# Reviewing an antibody Fv against a HicB family antitoxin

The target, a type II toxin-antitoxin system HicB family antitoxin from Chloroflexota (possibly a single domain): MVLYQLDYILHEPSEDQAWLYMAEIPDLPGCRAWAESANAVLAELSVVAEQFIISYKERGDQLPAAIAQSLNGQGRISVAV

The starting antibody Fv: VH: QVQLVQSGAEVKKPGSSVKVSCKASGGSLSKHPVSWVRQAPGQGLEWMGWIRPSLGTTNYAQKFQGRVIITADESSNTAYMELNSLKSEDTAVYYCAKQEIIVDLDGPPPYAYSIRIWGQGTMVTVSS VL: DIVLTQTPLSLPVSLGDQASISCRSSQSIDDKKDYLDLHWYLQKPGQSPKLLIYKISNRASGVPDRFSGSGSGTDFTLKISRVEAEDLGVYFCSQQFGAKTLTFGAGTKLELK

Modelled complex:
């Protein structure tokens, strides 16, 4: 089991996102989640991120650089894989 | 491979309640949403709601708000759906289904939400 | 709430025919709206539904290439190039709205003439 530290960006609800919170991990391209609350969206984001990391590892691909780097945006989540 | 095994068929009277269980084996239930979907005889699929077991957070379809309670027990790897104030229209097969994320890192977008693993279904009959 | 309208509700075919099933959404489902996912499921008699096509056009694992999905905006289509006996059953389109909601169409029964 490896623990990854992932910077995330949390976006407040907007019309572009159907009035949902959206969160994303810039270091994992396309890794995004949507939910009705900040807590829920971050929980969902960690599930999506876990599956991205599993997919990178199953392909034998190197994970994108700077995972577990300093904070960027609004915070960091930890994902165990 | 994850499997979902549901509790057995039930016969209920109008006005009563039913609680259907959905036990996972071969993998953890706790990280992924579990949906409940029902199908009346000869009818289509009707989503009732979901739970994220690790957080206990739920979302219910508007039609079932106030009548459905979805819970999960991480220690037993089991989700539950309770439907109250049963009516004859609630006669249906009730499925639990594990929502999963399908990742294709080369695809635009690189993932999708879907339901890939379904329980075998639980027939609930509501009759006088 | 999103409403999915499938046509036809019943599709009688002969084996080897091409079949086409339509799903129309009350709300636009654009590939660039990552929070909206349109899927197709097949439910064979006496079985639980199975994922067939995810995110409009991607075949799920083990699904033969005679199945294809297409569409954009509000109009989506599932095609079967050569119907086989194992393809008989009820086809549902489905829309997932992020982690918020899930909706199914009423279904299309693919059956022998």
């Amino acid at each position: 089991m490896v623990l990854y530290q992932l910077d995330y960006i949390l976006h407040e609800p907007s019309e572009d996102q159907a009035w949902l919170y959206m969160a994303e991990i810039p270091d994992l391209p396309g890794c995004r989640a949507w939910a009705e609350s900040a807590n829920a969206v971050l929980a969902e984001l960690s599930v999506v991120a876990e599956q991205f990391i599993i997919s990178y590892k199953e392909r034998g691909d190197q994970l994108p650089a700077a995972i577990a780097q300093s904070l960027n945006g609004q915070g960091r989540i930890s994902v165990a894989v | 491979q994850v499997q979902l095994v549901q509790s057995g068929a039930e016969v209920k009277k109008p006005g009563s309640s039913v609680k259907v269980s959905c036990k996972a084996s071969g993998g953890s239930l706790s990280k992924h949403p579990v949906s409940w979907v029902r199908q009346a005889p000869g009818q289509g699929l009707e989503w009732m709601g979901w739970i994220r077991p690790s957080l206990g957070t739920t979302n219910y379809a508007q039609k079932f708000q106030g009548r459905v309670i979805i819970t999960a027990d991480e220690s037993s790897n089991t989700a539950y759906m309770e439907l109250n104030s049963l009516k004859s229209e609630d006669t249906a097969v009730y499925y639990c289904a594990k929502q999963e994320i399908i990742v294709d890192l080369d695809g635009p977008p690189p993932y999708a939400y879907s339901i890939r693993i379904w329980g075998q279904g639980t027939m609930v009959t509501v009759s006088s | 709430d999103i409403v999915l309208t499938q046509t036809p509700l019943s599709l009688p075919v002969s084996l080897g025919d091409q079949a086409s099933i339509s799903c129309r959404s009350s709300q636009s489902i654009d590939d660039k709206k990552d929070y909206l996912d349109l899927h197709w499921y097949l439910q064979k008699p006496g079985q639980s539904p199975k994922l067939l096509i995810y995110k409009i056009s991607n075949r799920a694992s083990g699904v033969p290439d005679r199945f294809s999905g297409s569409g954009s905006g509000t109009d989506f289509t599932l095609k079967i190039s050569r119907v086989e006996a194992e393809d008989l059953g009820v086809y549902f389109c489905s829309q997932q709205f992020g982690a918020k909601t899930l909706t199914f169409g009423a279904g299309t029964k693919l059956e022998l003439k």

The site combines a helical face, from Ala43 to Arg59, with a strand carrying Arg32 and Trp34 and loops around Ala18 and Gly30. The antibody's CDR-H3 lies along the helical face, while its light chain meets the strand and the Ala18 loop. Numbering runs sequentially along each chain, not by an antibody scheme.

All structures and binding effects here are computed, not observed. Each design is compared with the baseline, the best design up to that point.

## 1. Two mutations in each chain

The heavy chain takes glutamate in place of Leu105 and methionine in place of Tyr111; the light chain takes leucine in place of Tyr35 and tryptophan in place of Lys100. The design ranks level with the baseline.

Heavy-chain Glu105 gives up packing on target Phe52, Ser55 and Tyr56 and sits near the like-charged Glu58. Met111 keeps target Val48 and Phe52 and adds Trp34, but loses a hydrogen bond to the Arg32 backbone. Salt bridges to target Glu36 and Arg59 also go. The contacts do not explain why these losses are tolerated.

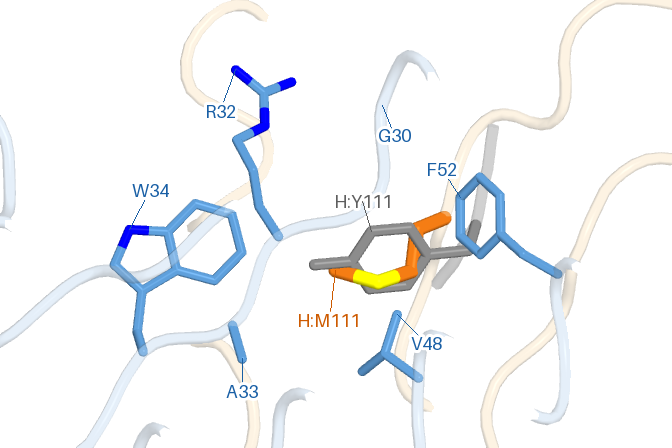
Methionine in place of heavy-chain Tyr111 near target Arg32, Trp34, Val48 and Phe52, with the old side chain gray, the new one orange and the target blue. Dashes in these pictures mark polar contacts in a single prediction; the text goes by what most predictions agree on, which may be fewer bonds.

## 2. Light-chain position 35

With phenylalanine in place of light-chain Tyr35, predicted binding is essentially unchanged. Both rings rest on target Gln17, Ala18 and Trp34, so the hydroxyl appears dispensable here.

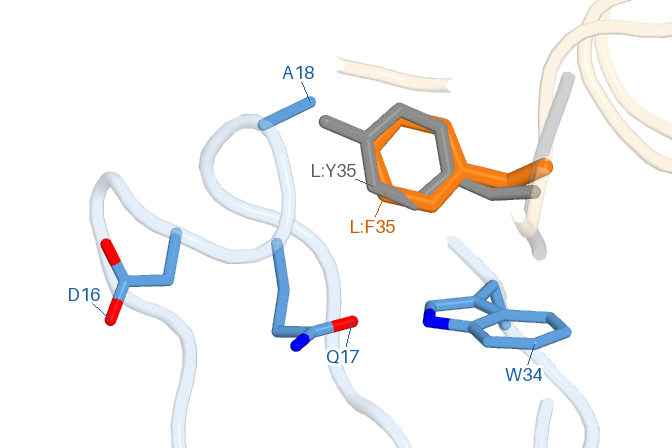
Phenylalanine in place of light-chain Tyr35, beside target Gln17, Ala18 and Trp34.

## 3. CDR-H3 and CDR-L1

This design puts tyrosine in place of Leu105, tryptophan in place of Pro110 and isoleucine in place of Tyr111 in the heavy chain, plus tryptophan in place of light-chain Asp34. It ties with the baseline in silico.

Heavy-chain Tyr105 keeps the leucine's contacts and adds hydrogen bonds to target Asp61 and the Ser55 backbone. Ile111 still covers target Val48 and Phe52, but Trp110 finds no steady partner, and the light chain loses its salt bridge to target Arg32. Gains and losses may cancel.

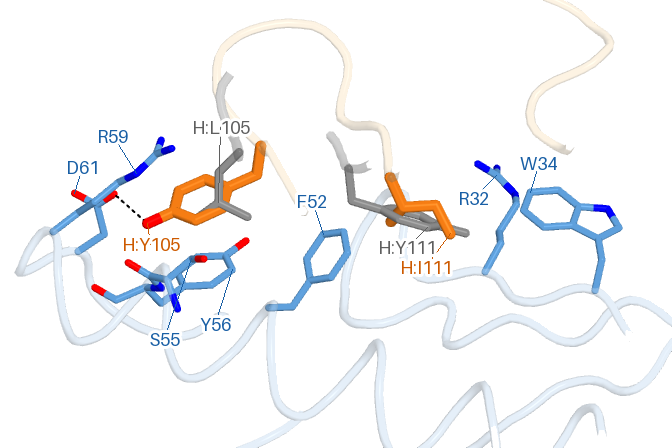
Tyrosine and isoleucine in place of heavy-chain Leu105 and Tyr111, with target Arg32, Phe52, Tyr56 and Asp61.

## 4. Heavy-chain position 113

Valine in place of heavy-chain Tyr113 leaves the ranking about the same. The tyrosine hydrogen-bonds to target Glu44, which the shorter valine hardly reaches. That bond may matter little, or new contacts elsewhere with target Glu36 and Ala40 may compensate.

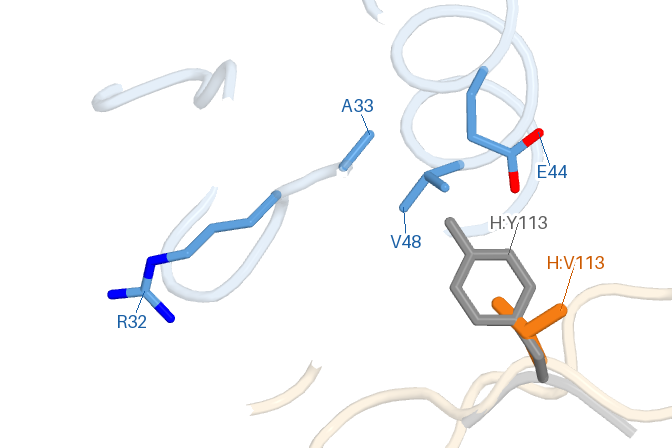
Valine in place of heavy-chain Tyr113, near target Glu44 and Val48.

## 5. Light-chain position 99

Aspartate in place of light-chain Ala99 makes no clear difference in silico. The alanine only grazes target Glu44; the aspartate leans on target Ala35 without gaining a salt bridge. The starting design remains the baseline.

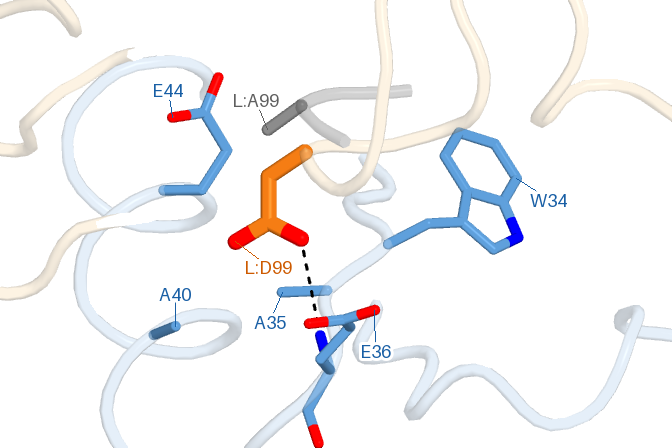
Aspartate in place of light-chain Ala99, near target Ala35, Glu36 and Glu44.

## 6. Light-chain position 98

With isoleucine in place of light-chain Gly98, the design is predicted to bind better. Glycine has no side chain and makes no steady contact, whereas isoleucine packs against target Trp34. Covering more of that indole ring with a hydrophobic group is the likely benefit. This becomes the baseline.

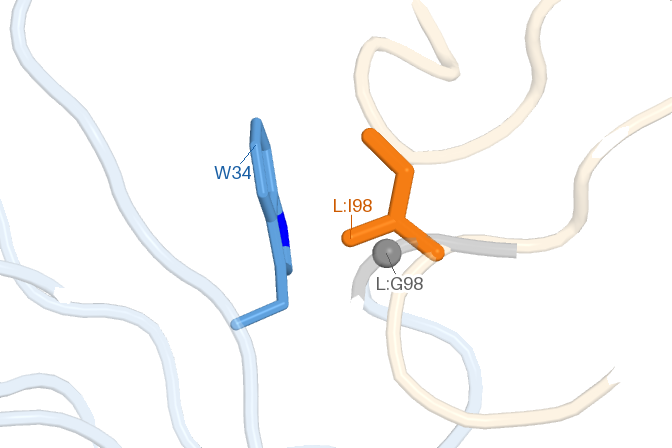
Isoleucine in place of light-chain Gly98, beside target Trp34.

## 7. Heavy-chain position 31

Glutamine in place of heavy-chain Lys31 ranks alongside the baseline. The neutral amide loses the salt bridge to target Glu50 and most contact with Val47. Heavy-chain Arg52 meanwhile pairs with target Glu36, possibly offsetting the loss.

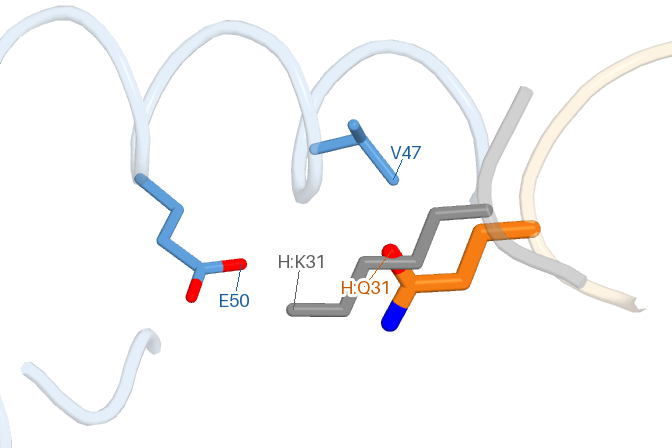
Glutamine in place of heavy-chain Lys31, near target Val47 and Glu50.

## 8. CDR-H3 and both light-chain contact loops

The heavy chain receives tyrosine in place of Val103 and tryptophan in place of Leu105, and the light chain serine in place of Tyr35 and threonine in place of Ile98. The design ranks far lower.

No reliable binding arrangement emerges, so new contacts cannot be read. Two large rings may crowd target Phe52 while two smaller polar residues uncover target Trp34, but no single mutation can be blamed.

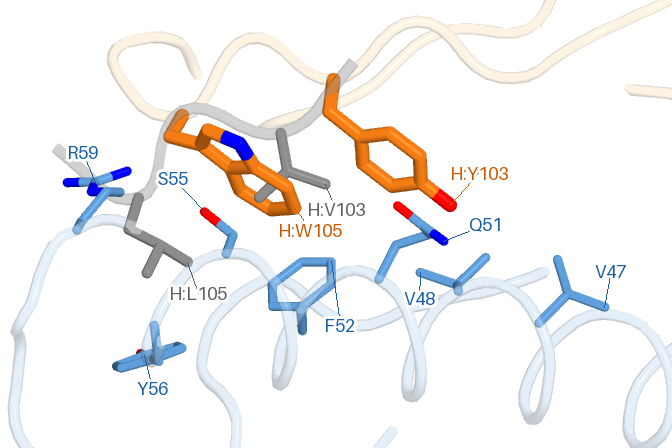
Tyrosine and tryptophan in place of heavy-chain Val103 and Leu105, with target Gln51, Phe52, Ser55 and Tyr56.

## 9. CDR-H1, CDR-H3 and CDR-L1

Leucine in place of His32 and proline in place of Leu105 in the heavy chain accompany serine in place of Asp34 and glutamate in place of Tyr35 in the light chain. Together they underperform in silico.

Heavy-chain Leu32 gains packing on target Glu44 and Val47, but Pro105 loses target Phe52, and Tyr111 slips off target Val48. Light-chain Ser34 cannot form the salt bridge to target Arg32, and Glu35 makes no lasting contact. The combined losses probably outweigh the gains.

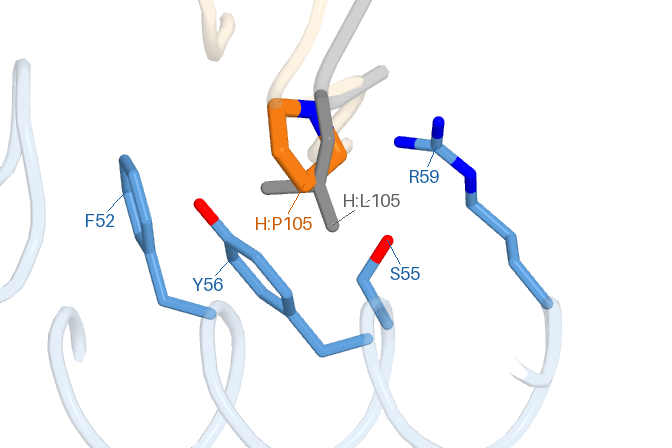
Proline in place of heavy-chain Leu105, with target Phe52, Ser55, Tyr56 and Arg59.

## 10. Heavy-chain position 111

Tryptophan in place of heavy-chain Tyr111 is predicted to bind about as well as the baseline. It retains target Val48, Phe52 and the Arg32 backbone hydrogen bond, adding a bond to the Gly30 backbone and packing on Trp34. The larger ring fits, yet its extra contacts bring no evident advantage.

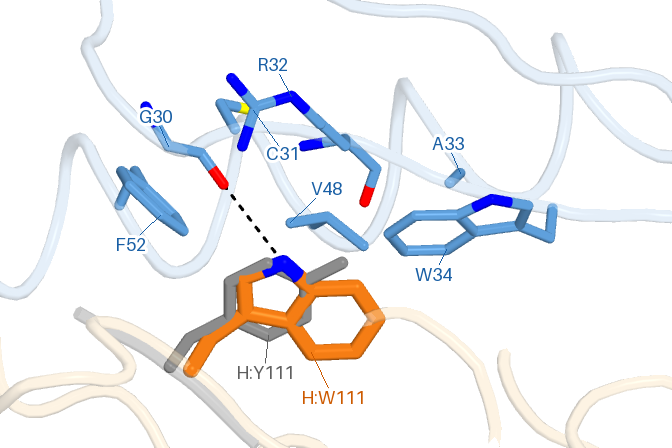
Tryptophan in place of heavy-chain Tyr111, among target Gly30, Arg32, Trp34, Val48 and Phe52.

## 11. Heavy-chain position 101

Leucine in place of heavy-chain Ile101 ranks higher and is carried forward. It keeps target Val48 and Gln51 but releases Val47. Elsewhere, light-chain Asp34 loses its salt bridge to target Arg32, while heavy-chain Tyr111 and light-chain Tyr35 pack on that arginine. Leucine's different branching may let the loops settle better, though the contacts give no clear cause.

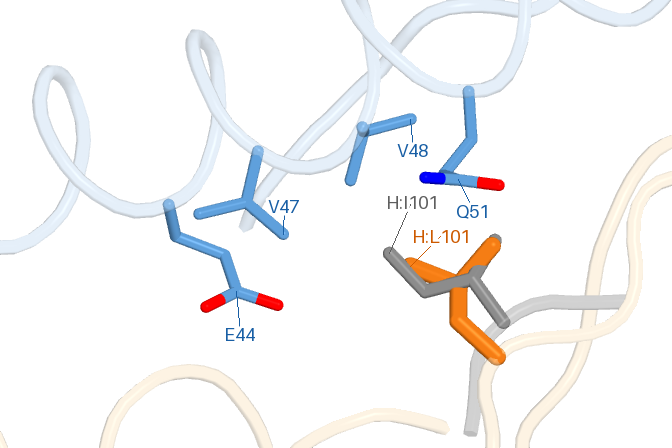
Leucine in place of heavy-chain Ile101, facing target Val47, Val48 and Gln51.

## 12. CDR-H2, CDR-H3 and CDR-L3

Here the heavy chain has histidine in place of Thr58, phenylalanine in place of Val103 and methionine in place of Leu105, with tyrosine in place of light-chain Lys100. The design is predicted to bind worse.

The pose shifts. Heavy-chain Phe103 keeps the valine's partners, Met105 holds only target Arg59, and position 58 still has no steady contact. Light-chain Tyr100 keeps target Leu20 but loses Ala18. Bulk at 103 might displace the loop, although its effect is not isolated.

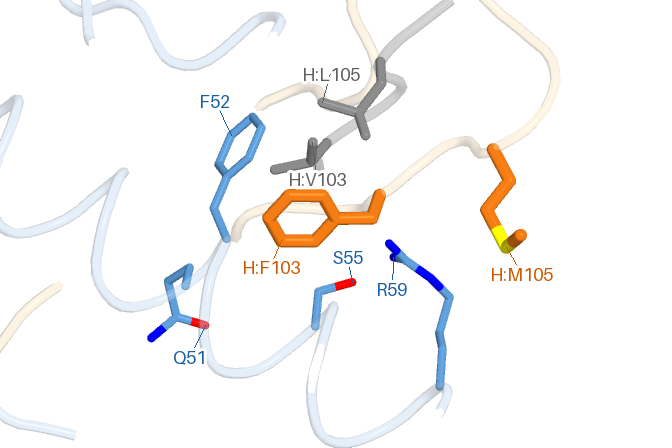
Phenylalanine and methionine in place of heavy-chain Val103 and Leu105, near target Phe52 and Arg59, with the old binder laid onto the new pose.

## 13. Heavy-chain position 111 again

Phenylalanine in place of heavy-chain Tyr111 ranks lower. It gains target Trp34 but loses both the Arg32 backbone hydrogen bond and Val48. Methionine and isoleucine also lack that bond in designs that hold level, albeit alongside other mutations. They and tryptophan all keep Val48, suggesting that this packing contributes to the difference.

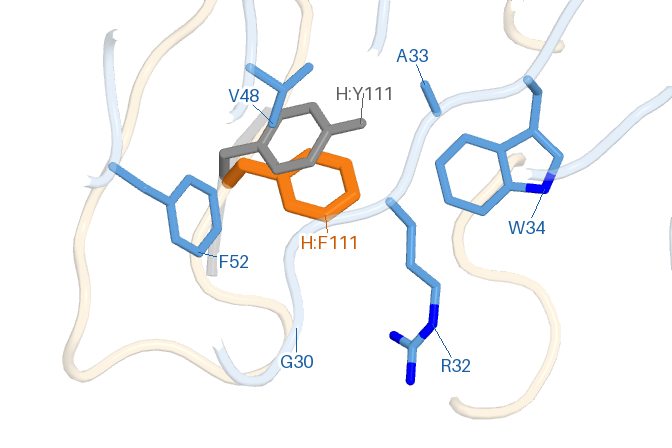
Phenylalanine in place of heavy-chain Tyr111, with target Arg32, Trp34, Val48 and Phe52.

## 14. Two heavy-chain loops and CDR-L3

The heavy chain takes asparagine in place of Thr57 and glycine in place of Pro110; the light chain takes methionine in place of Ala99 and isoleucine in place of Lys100. This design outperforms the baseline in silico and replaces it.

Heavy-chain Asn57 makes no steady contact, and Gly110 only brushes target Gly30 and Phe52, while neighboring Pro109 now reaches target Pro29. Light-chain Met99 leaves target Trp34, and Ile100 gives target Leu20 a fully hydrophobic partner. Loop flexibility or that pairing could help, but the credit belongs to the set.

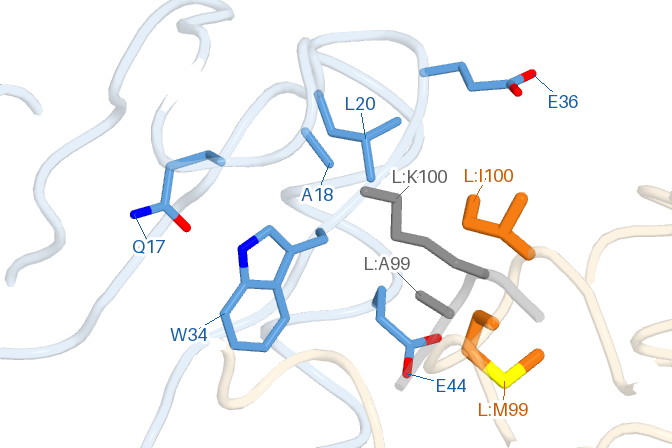
Methionine and isoleucine in place of light-chain Ala99 and Lys100, near target Leu20, Trp34 and Glu44.

## 15. Heavy-chain position 105

Proline in place of heavy-chain Leu105, alone this time, underperforms in silico. It abandons target Phe52, Ser55 and Tyr56, and heavy-chain Asp106 loses its salt bridge to target Arg59. Heavy-chain Pro108 picks up the two aromatics. Since design 1 tolerates similar losses, proline's constraint on the backbone may be part of the cost.

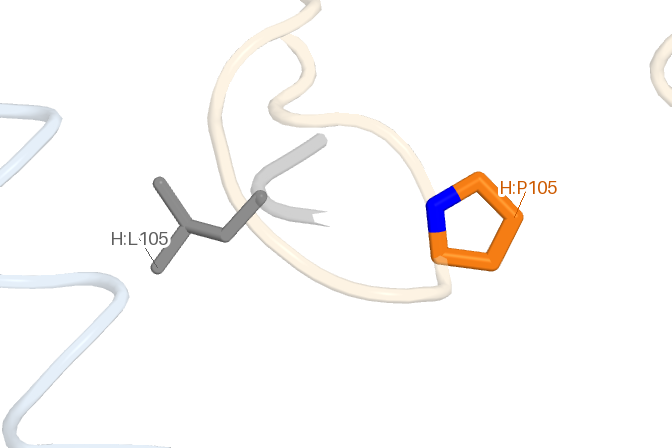
Proline in place of heavy-chain Leu105, with the old binder laid onto the new pose and no target residue near enough to draw.

## What the target wants

The best overall is design 14, which retains the mutations from designs 6 and 11. It ranks far higher than the start, with moderate confidence in its predicted interface.

Its sequence: VH: QVQLVQSGAEVKKPGSSVKVSCKASGGSLSKHPVSWVRQAPGQGLEWMGWIRPSLGNTNYAQKFQGRVIITADESSNTAYMELNSLKSEDTAVYYCAKQELIVDLDGPPGYAYSIRIWGQGTMVTVSS VL: DIVLTQTPLSLPVSLGDQASISCRSSQSIDDKKDYLDLHWYLQKPGQSPKLLIYKISNRASGVPDRFSGSGSGTDFTLKISRVEAEDLGVYFCSQQFIMITLTFGAGTKLELK

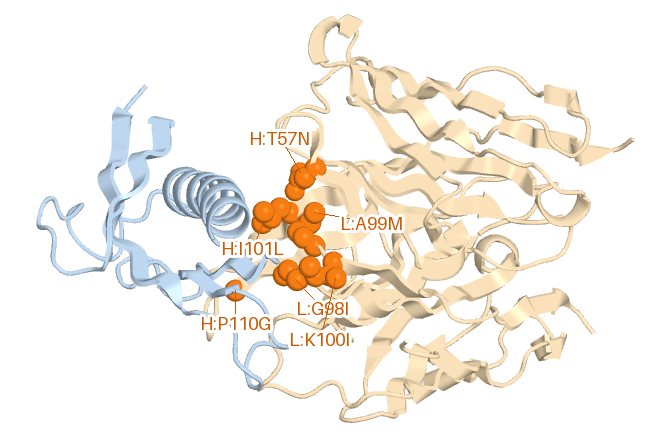
The final complex, with the target pale blue, the binder pale orange and side chains that differ from the start as orange spheres.

The predictions favor aliphatic side chains along the target's Val48 to Tyr56 face: heavy-chain Leu101, Val103 and Leu105. Heavy-chain 111 should reach target Val48 and Phe52, with tyrosine or tryptophan also bonding to the Arg32 backbone. In the light chain, they favor isoleucine at 98 and an aromatic at 35 against target Trp34, with Phe97 and Ile100 covering target Leu20.

Salt bridges join heavy-chain Lys31, Arg52 and Asp106 to target Glu50, Glu44 and Arg59, and light-chain Asp34 to target Arg32, though several can be lost without a lower ranking. The predictions argue against proline at heavy-chain 105 and phenylalanine at 111. More tentatively, since they appear only in combinations, avoid aromatics at heavy-chain 103 and serine or glutamate at light-chain 35.